User: How does this nanobody sit on its target, a bacterial tetratricopeptide repeat protein?

Target: MSTETHTNASEEPVQASVSLGVADLLKEGDGLAREKKWSEALERYRAAVAFEPANAHIHFLIGSCHFKLNEGPQAREALFRAVSLDPANEKIRTWIYRITGMYPGGQVPEA

Starting design: EVQLVESGGGVVQPGGSLRLSCVASRITSSIEYMAWYRQTPGNQRDWLATILGGGLKFYADSVKGRFTVSRDNAKNTVYLQMNSLRPEDTALYYCRDLLNGYWGQGTLVTVSS

Folding the sequences together gives this model.
């Protein structure tokens, strides 16, 4: 039940879906992102991160969606969460440079 | 050349407190996006706490409620206040400039009964 407790609640983002697995949520989100449906992809990634809040990759995907939606502050927050959790990941740092313009030096690994 | 310097480590009894400092070079580092980590021998560095611009803070579950990260812009310094210390908190503690990727050289905390 609980349309009020399940709908719009941060822990129960999708009322029509019965899939609760992180892998399934990521697969759905990735498919939506390939179709450039960034808001819908973000809903799936947020549901996934509720199950694995320390998963750097999911925070990275959330940040990428926010960036595509032109939501700079939210993108920045998610990417810094990702890089905190996976500090050796140069891809995350490259994305931080792209959205902040603050990467020191001229060298971007994926440039 | 040294961009970040941690200090404040030492020997403390269980239940005690320590405050660690991370002083950043104003030339090469900003304290806008900073994090604390710790490392025991033979293990990778574990993330503890992050502080972002605007003051938003995140903590690992293992330290939430016991550790507090903070920033003093006037001193270009980030702090880690560690309370209710336990023997398993014994480690080398590092700060990191998340934007530039710099690590400090670490400060040792020993919690011994």
């Amino acid at each position: 039940m609980s349309t009020e407790t399940h709908t719009n609640a941060s822990e129960e983002p999708v009322q029509a879906s019965v899939s609760l697995g992180v892998a399934d949520l990521l697969k759905e989100g990735d498919g939506l992102a390939r179709e450039k449906k960034w808001s819908e992809a973000l809903e799936r990634y947020r549901a996934a991160v509720a199950f694995e809040p320390a998963n750097a990759h999911i925070h990275f995907l959330i940040g990428s969606c926010h960036f595509k939606l032109n939501e700079g502050p939210q993108a920045r927050e998610a990417l810094f969460r990702a890089v905190s959790l996976d500090p050796a990941n140069e891809k995350i740092r490259t994305w931080i440079y792209r959205i902040t313009g603050m990467y020191p030096g001229g060298q971007v690994p994926e440039a | 050349e040294v961009q970040l310097v941690e200090s404040g480590g030492g020997v403390v009894q269980p239940g005690g407190s320590l405050r660690l400092s991370c002083v950043a070079s104003r030339i090469t580092s900003s304290i806008e996006y900073m994090a604390w980590y710790r490392q025991t021998p033979g293990n990778q560095r574990d993330w503890l706490a992050t502080i972002l611009g605007g003051g938003l803070k995140f903590y690992a579950d293992s330290v939430k409620g016991r550790f507090t990260v903070s920033r003093d812009n006037a001193k270009n310094t980030v702090y880690l206040q560690m309370n209710s210390l336990r023997p398993e908190d014994t480690a080398l503690y590092y700060c990191r400039d998340l934007l530039n990727g710099y690590w400090g050289q670490g400060t040792l905390v020993t919690v011994s009964s």

Expert: It lies against a helical surface and neighboring loops. Every structure and outcome here is computed, and none is measured in an experiment. Numbering runs sequentially along each chain, without an antibody scheme.

The binder's Y33 in CDR1 and L98 and L99 in CDR3 gather around target F80. In CDR2, L52 and L56 meet target E77, F58 rests on target R81, and T50 hydrogen-bonds to target S84. Framework residues Y37, W47 and W103 cover the target's S84, L85 and P87. In CDR3, R96 also meets target P87, while N100 reaches target R93 and P104.

User: What does L99V+N100Y do in CDR3?

Expert: Predicted binding is stronger, and this variant becomes the parent sequence. V99 keeps the leucine's contacts with target F80 and M102 and adds I96. Y100 trades a backbone hydrogen bond to target R93 and contact with P104 for packing against M102 and Q107, plus a hydrogen bond to Q107. Extra nonpolar contact may help, but neither mutation can take sole credit.

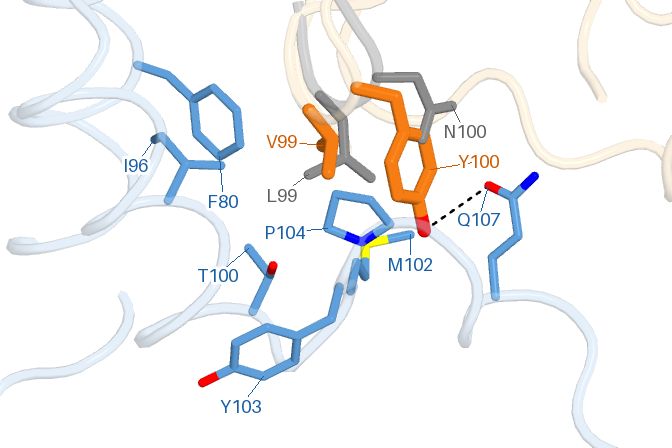
L99V+N100Y near target F80, I96, M102 and Q107, with old side chains in gray, new ones in orange and target residues in blue. Dashes in these pictures mark polar contacts in a single prediction; the text goes by what most predictions agree on, which may be fewer bonds.

User: What about Y33K+Y100R?

Expert: The calculation strongly disfavors it and finds no reliable binding arrangement. In the parent sequence, Y33 lies against target F80 and Y100 against target M102 and Q107. Flexible, charged side chains probably replace those rings poorly, though either mutation could be responsible.

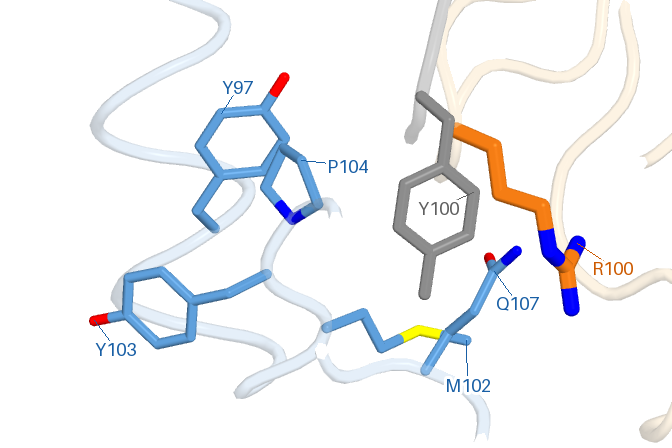
Y100R, laid onto the earlier design's pose, near target M102 and Q107.

User: And I27L+F58T?

Expert: Predicted binding is much weaker, with the binder's placement uncertain. I27 in CDR1 has no stable target contact to lose, whereas F58 covers target R81. Losing that ring is the more obvious suspect, but an indirect effect of I27L remains possible.

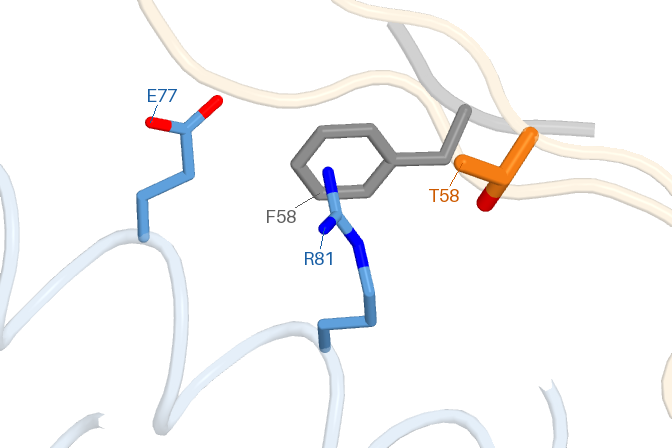
F58T beside target E77 and R81.

User: How does Y33L+Y100R fare?

Expert: It is heavily disfavored by the calculation, and no dependable pose emerges. Leucine keeps position 33 nonpolar but offers target F80 no ring. Arginine again replaces the tyrosine against target M102 and Q107, so the effects cannot be separated.

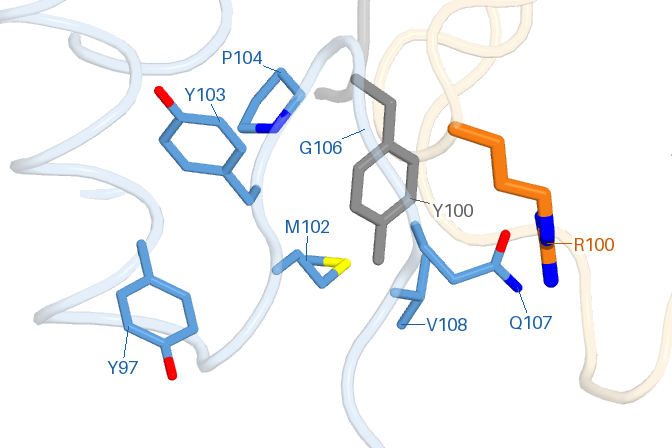
Y100R near target M102, P104 and Q107.

User: What happens with G53I?

Expert: Predicted binding is essentially unchanged, and the parent sequence stays. Neither glycine nor isoleucine at this CDR2 position touches the target consistently, so the added bulk apparently has nothing to engage.

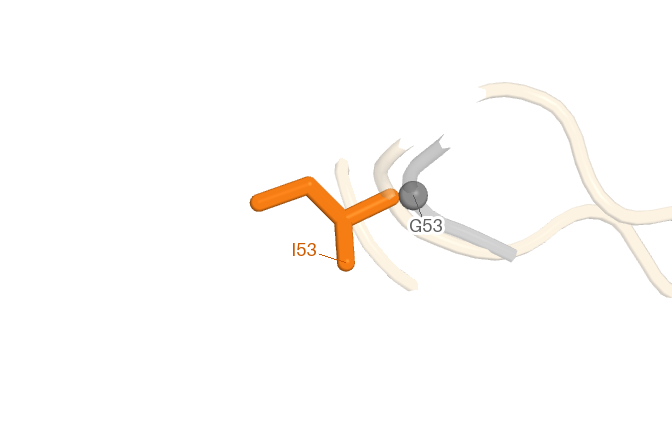
G53I, with no target residue close enough to draw.

User: What about R96H+L98Y?

Expert: Predicted binding drops sharply, and the model cannot place the binder with confidence. R96 normally rests against target P87 and hydrogen-bonds to its backbone, while L98 fits against target F80 and V83. Histidine may lack the reach, or tyrosine may crowd the helix.

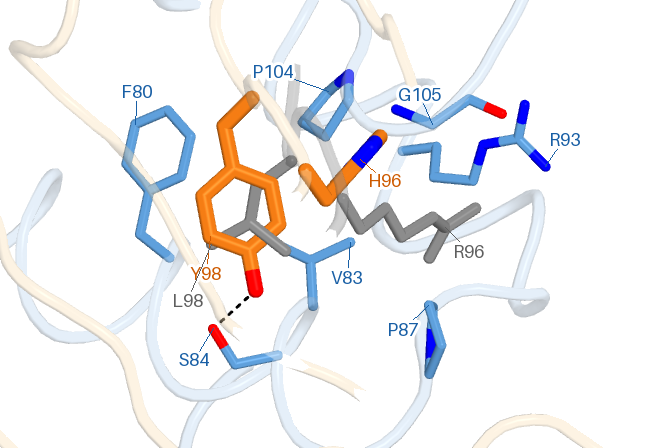
R96H+L98Y near target F80, V83, P87 and R93.

User: And Y33M alone?

Expert: This is strongly disfavored by the calculation, leaving no trustworthy pose. Here the loss belongs to position 33 alone. Methionine is sizable and nonpolar, so hydrophobicity seems insufficient, and target F80 may need the tyrosine's flat ring as a partner.

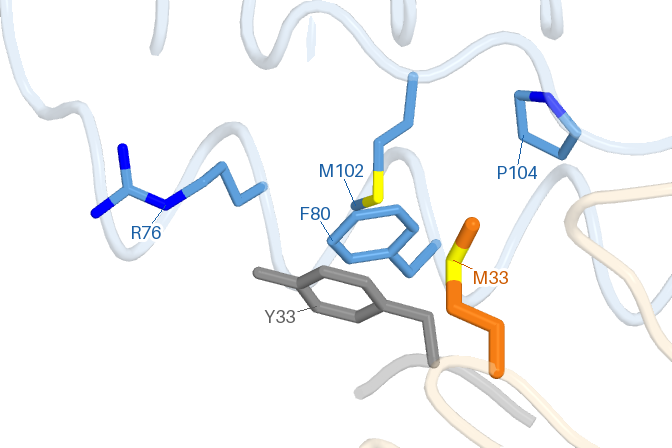
Y33M near target R76, F80 and M102.

User: What does L56A+Y100I do?

Expert: Predicted binding is weaker. A56 no longer reaches target E77, and I100 touches target P104 in place of the tyrosine's M102 and Q107. Both positions give up contacts, which plausibly explains the decline without showing which matters more.

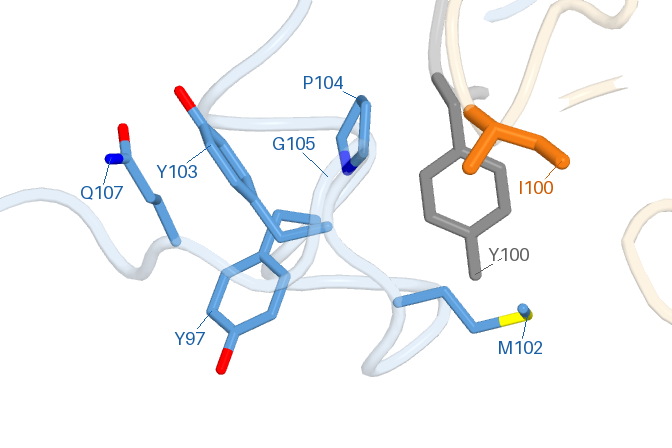
Y100I near target M102, P104 and Q107.

User: How about F58Y?

Expert: The calculation disfavors it by a wide margin, and the pose becomes unreliable. F58 lies against target R81, and tyrosine adds only a hydroxyl. That group may be hard to accommodate, but the known contacts do not explain so large an effect.

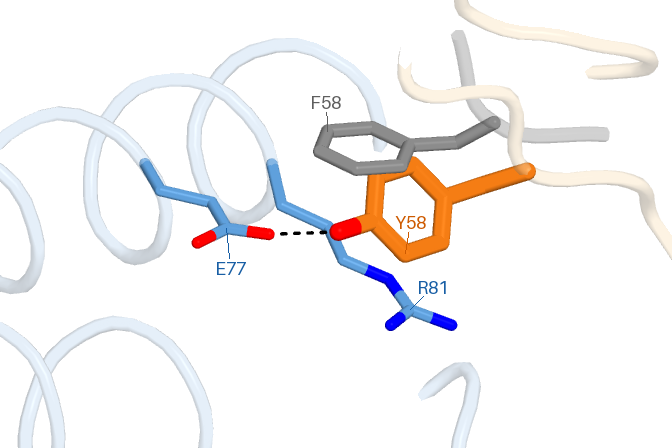
F58Y beside target E77 and R81.

User: And L52Y+Y100A?

Expert: Predicted binding is far weaker, with no well-defined complex. L52 sits against target F80, where tyrosine may be too bulky, and alanine removes the ring that meets target M102 and Q107. Either could account for the result.

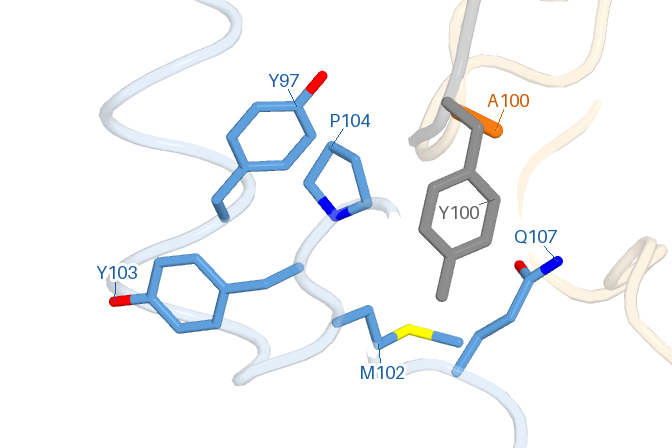
Y100A, laid onto the earlier design's pose, near target M102 and Q107.

User: What does Y33S do?

Expert: It is strongly disfavored by the calculation, which settles on no convincing pose. Serine retains a hydroxyl but is too small to cover target F80 as tyrosine does. Together with Y33M, this suggests the ring matters.

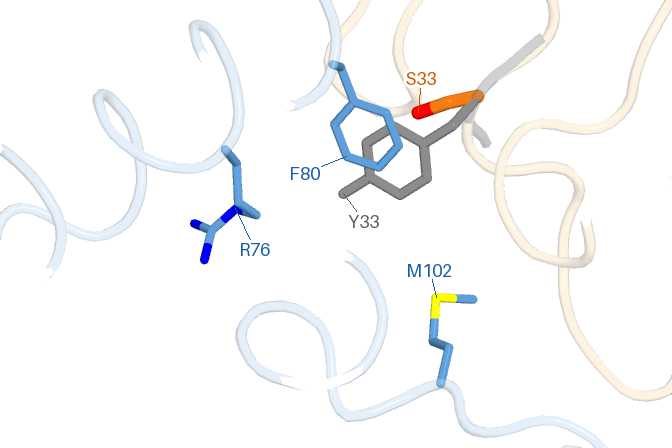
Y33S, laid onto the earlier design's pose, near target R76, F80 and M102.

User: What about L52F+L56H in CDR2?

Expert: Predicted binding is much weaker. F52 keeps the leucine's contact with target F80 and adds E77 and R81, while H56 replaces packing against target E77 with a hydrogen bond. However, binder V99 loses target I96. The new rings may shift the binder at CDR3's expense, so local gains need not improve the whole interface.

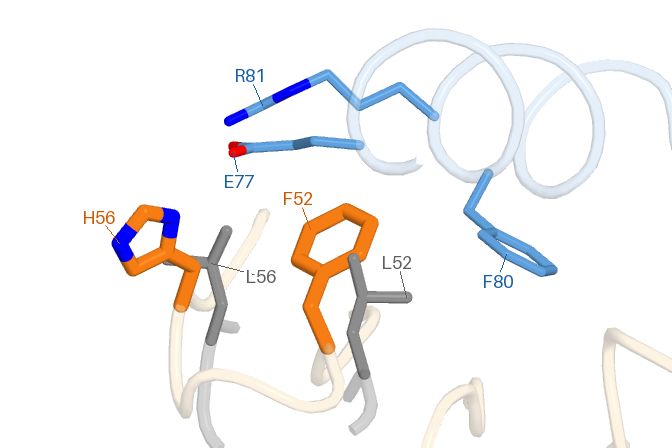
L52F+L56H against target E77, F80 and R81.

User: And E32D+F58V?

Expert: The calculation heavily disfavors this pair and leaves its position in doubt. E32 in CDR1 only grazes target M102, while valine removes the ring over target R81. The result fits a preference for phenylalanine at 58, though E32D may contribute.

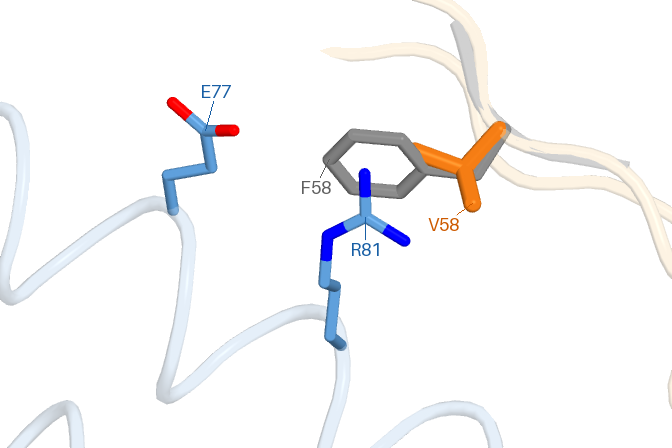
F58V, laid onto the earlier design's pose, beside target E77 and R81.

User: How does Y100F fare?

Expert: It is favored by the calculation and becomes the parent sequence. The hydrogen bond to target Q107 disappears, but the ring keeps target M102 and now also meets Y97, Y103 and P104. Without the hydroxyl, it seems to settle into this largely nonpolar patch, outweighing the lost bond.

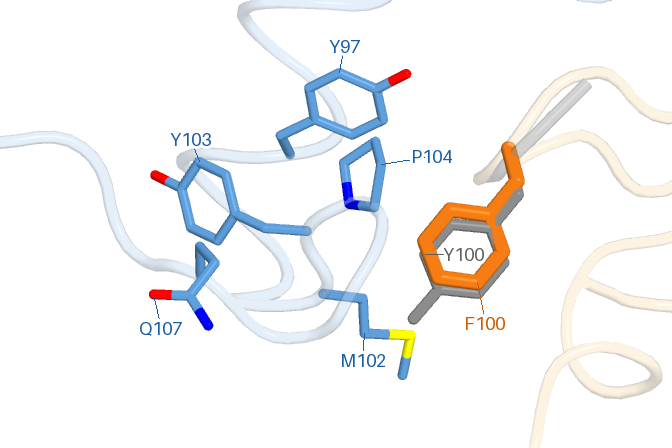
Y100F among target Y97, M102, Y103, P104 and Q107.

User: What about L98T?

Expert: Predicted binding falls steeply, and no pose is dependable. L98 covers target F80 and V83. Threonine is shorter and more polar, and probably leaves that hydrophobic surface poorly filled.

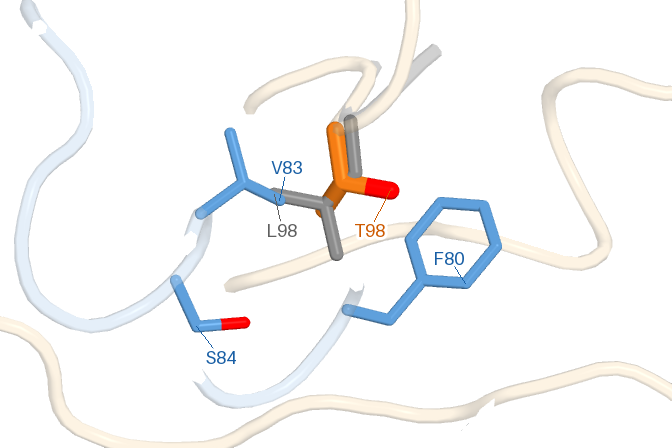
L98T, laid onto the earlier design's pose, near target F80, V83 and S84.

User: And Y33S+F100R?

Expert: This variant is strongly disfavored by the calculation, with no secure placement. It removes the rings against target F80 and the patch around target M102. Since Y33S alone already causes a large predicted loss, this says little about arginine at 100.

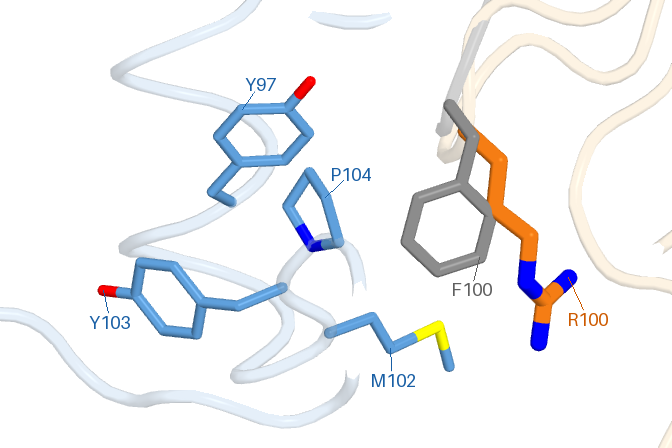
F100R, laid onto the earlier design's pose, near target Y97, M102, Y103 and P104.

User: What does R96D do?

Expert: Predicted binding is far weaker, and the pose is uncertain. Binder R96 sits near the like-charged target R93, so an acid might seem suitable. But aspartate is short and probably cannot replace arginine's packing against target P87, which may matter more than complementary charge.

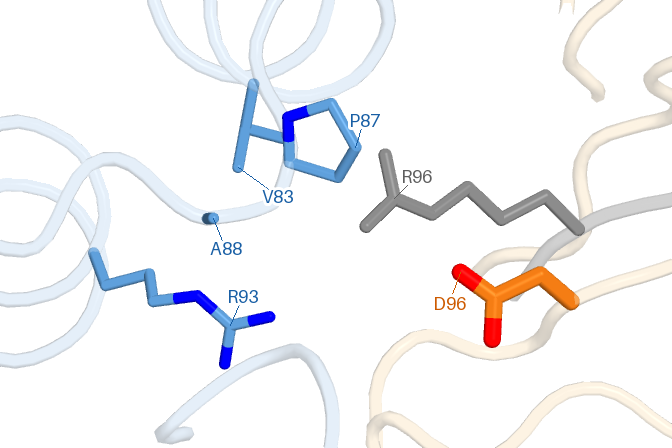
R96D near target V83, P87 and R93.

User: How about E32Y+R96M?

Expert: The calculation favors it, making it the new parent sequence. Y32 has no stable target contact, where glutamate brushed target M102. M96 gives up the hydrogen bond to target P87's backbone but still lies against that proline, with no positive charge beside target R93. Keeping a long side chain while easing repulsion is a plausible explanation, although E32Y could act indirectly.

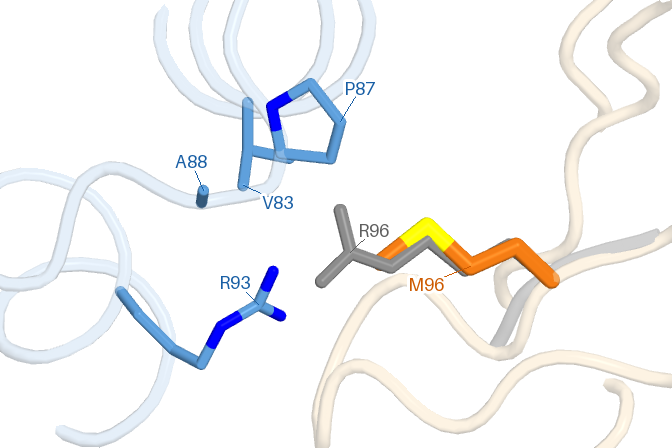
R96M near target V83, P87 and R93.

User: And I31T+F100Y?

Expert: Predicted binding is weaker. Position 31 in CDR1 makes no lasting target contact either way. Y100 retains target M102 but loses Y97, Y103 and P104, while binder Y33 gains target R76 and binder L52 gains target E77. The decline agrees with the earlier preference for phenylalanine at 100, though I31T is not tested alone.

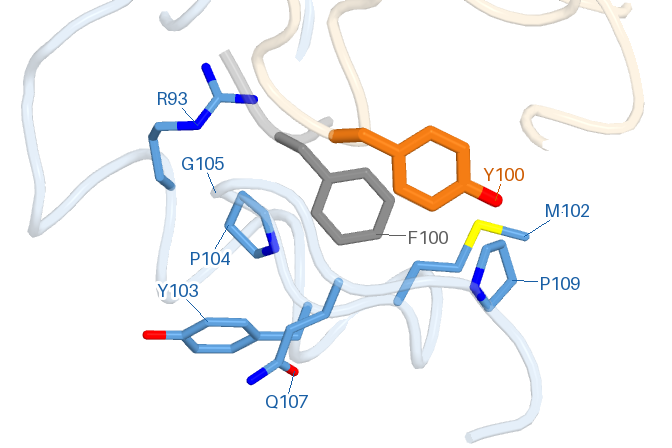
F100Y near target M102, Y103 and P104.

User: Which design comes out best overall?

Expert: The one carrying E32Y+R96M+L99V+N100F. Its predicted binding is much stronger than the starting design's, and its interface is modelled with confidence, including backbone hydrogen bonds from binder L98 and V99 to target R93.

Final design: EVQLVESGGGVVQPGGSLRLSCVASRITSSIYYMAWYRQTPGNQRDWLATILGGGLKFYADSVKGRFTVSRDNAKNTVYLQMNSLRPEDTALYYCMDLVFGYWGQGTLVTVSS

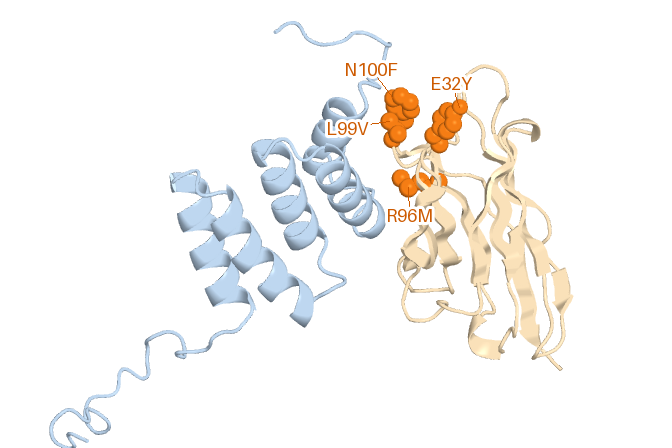
The final complex, with the target in pale blue, the binder in pale orange and side chains that differ from the start as orange spheres.

User: What does this target want from a binder?

Expert: The predictions favor close, mostly nonpolar packing around target F80, supplied by tyrosine at binder position 33, leucines at 52 and 98, and valine at 99. They favor phenylalanine at 58 over target R81, and at 100 against target Y97, M102, Y103 and P104. At 96, long, uncharged methionine appears to suit target P87, although it, like V99, is only tested alongside another mutation. Binder Y37, W47, T50 and W103 cover target S84, L85 and P87 but are never varied.

The calculation argues against replacing the ring at 33, adding a hydroxyl at 58 or 100, and putting short polar side chains at 96 or 98. With less certainty, because the mutations come in pairs, it also discourages aromatic bulk at 52 and replacing the leucine at 56.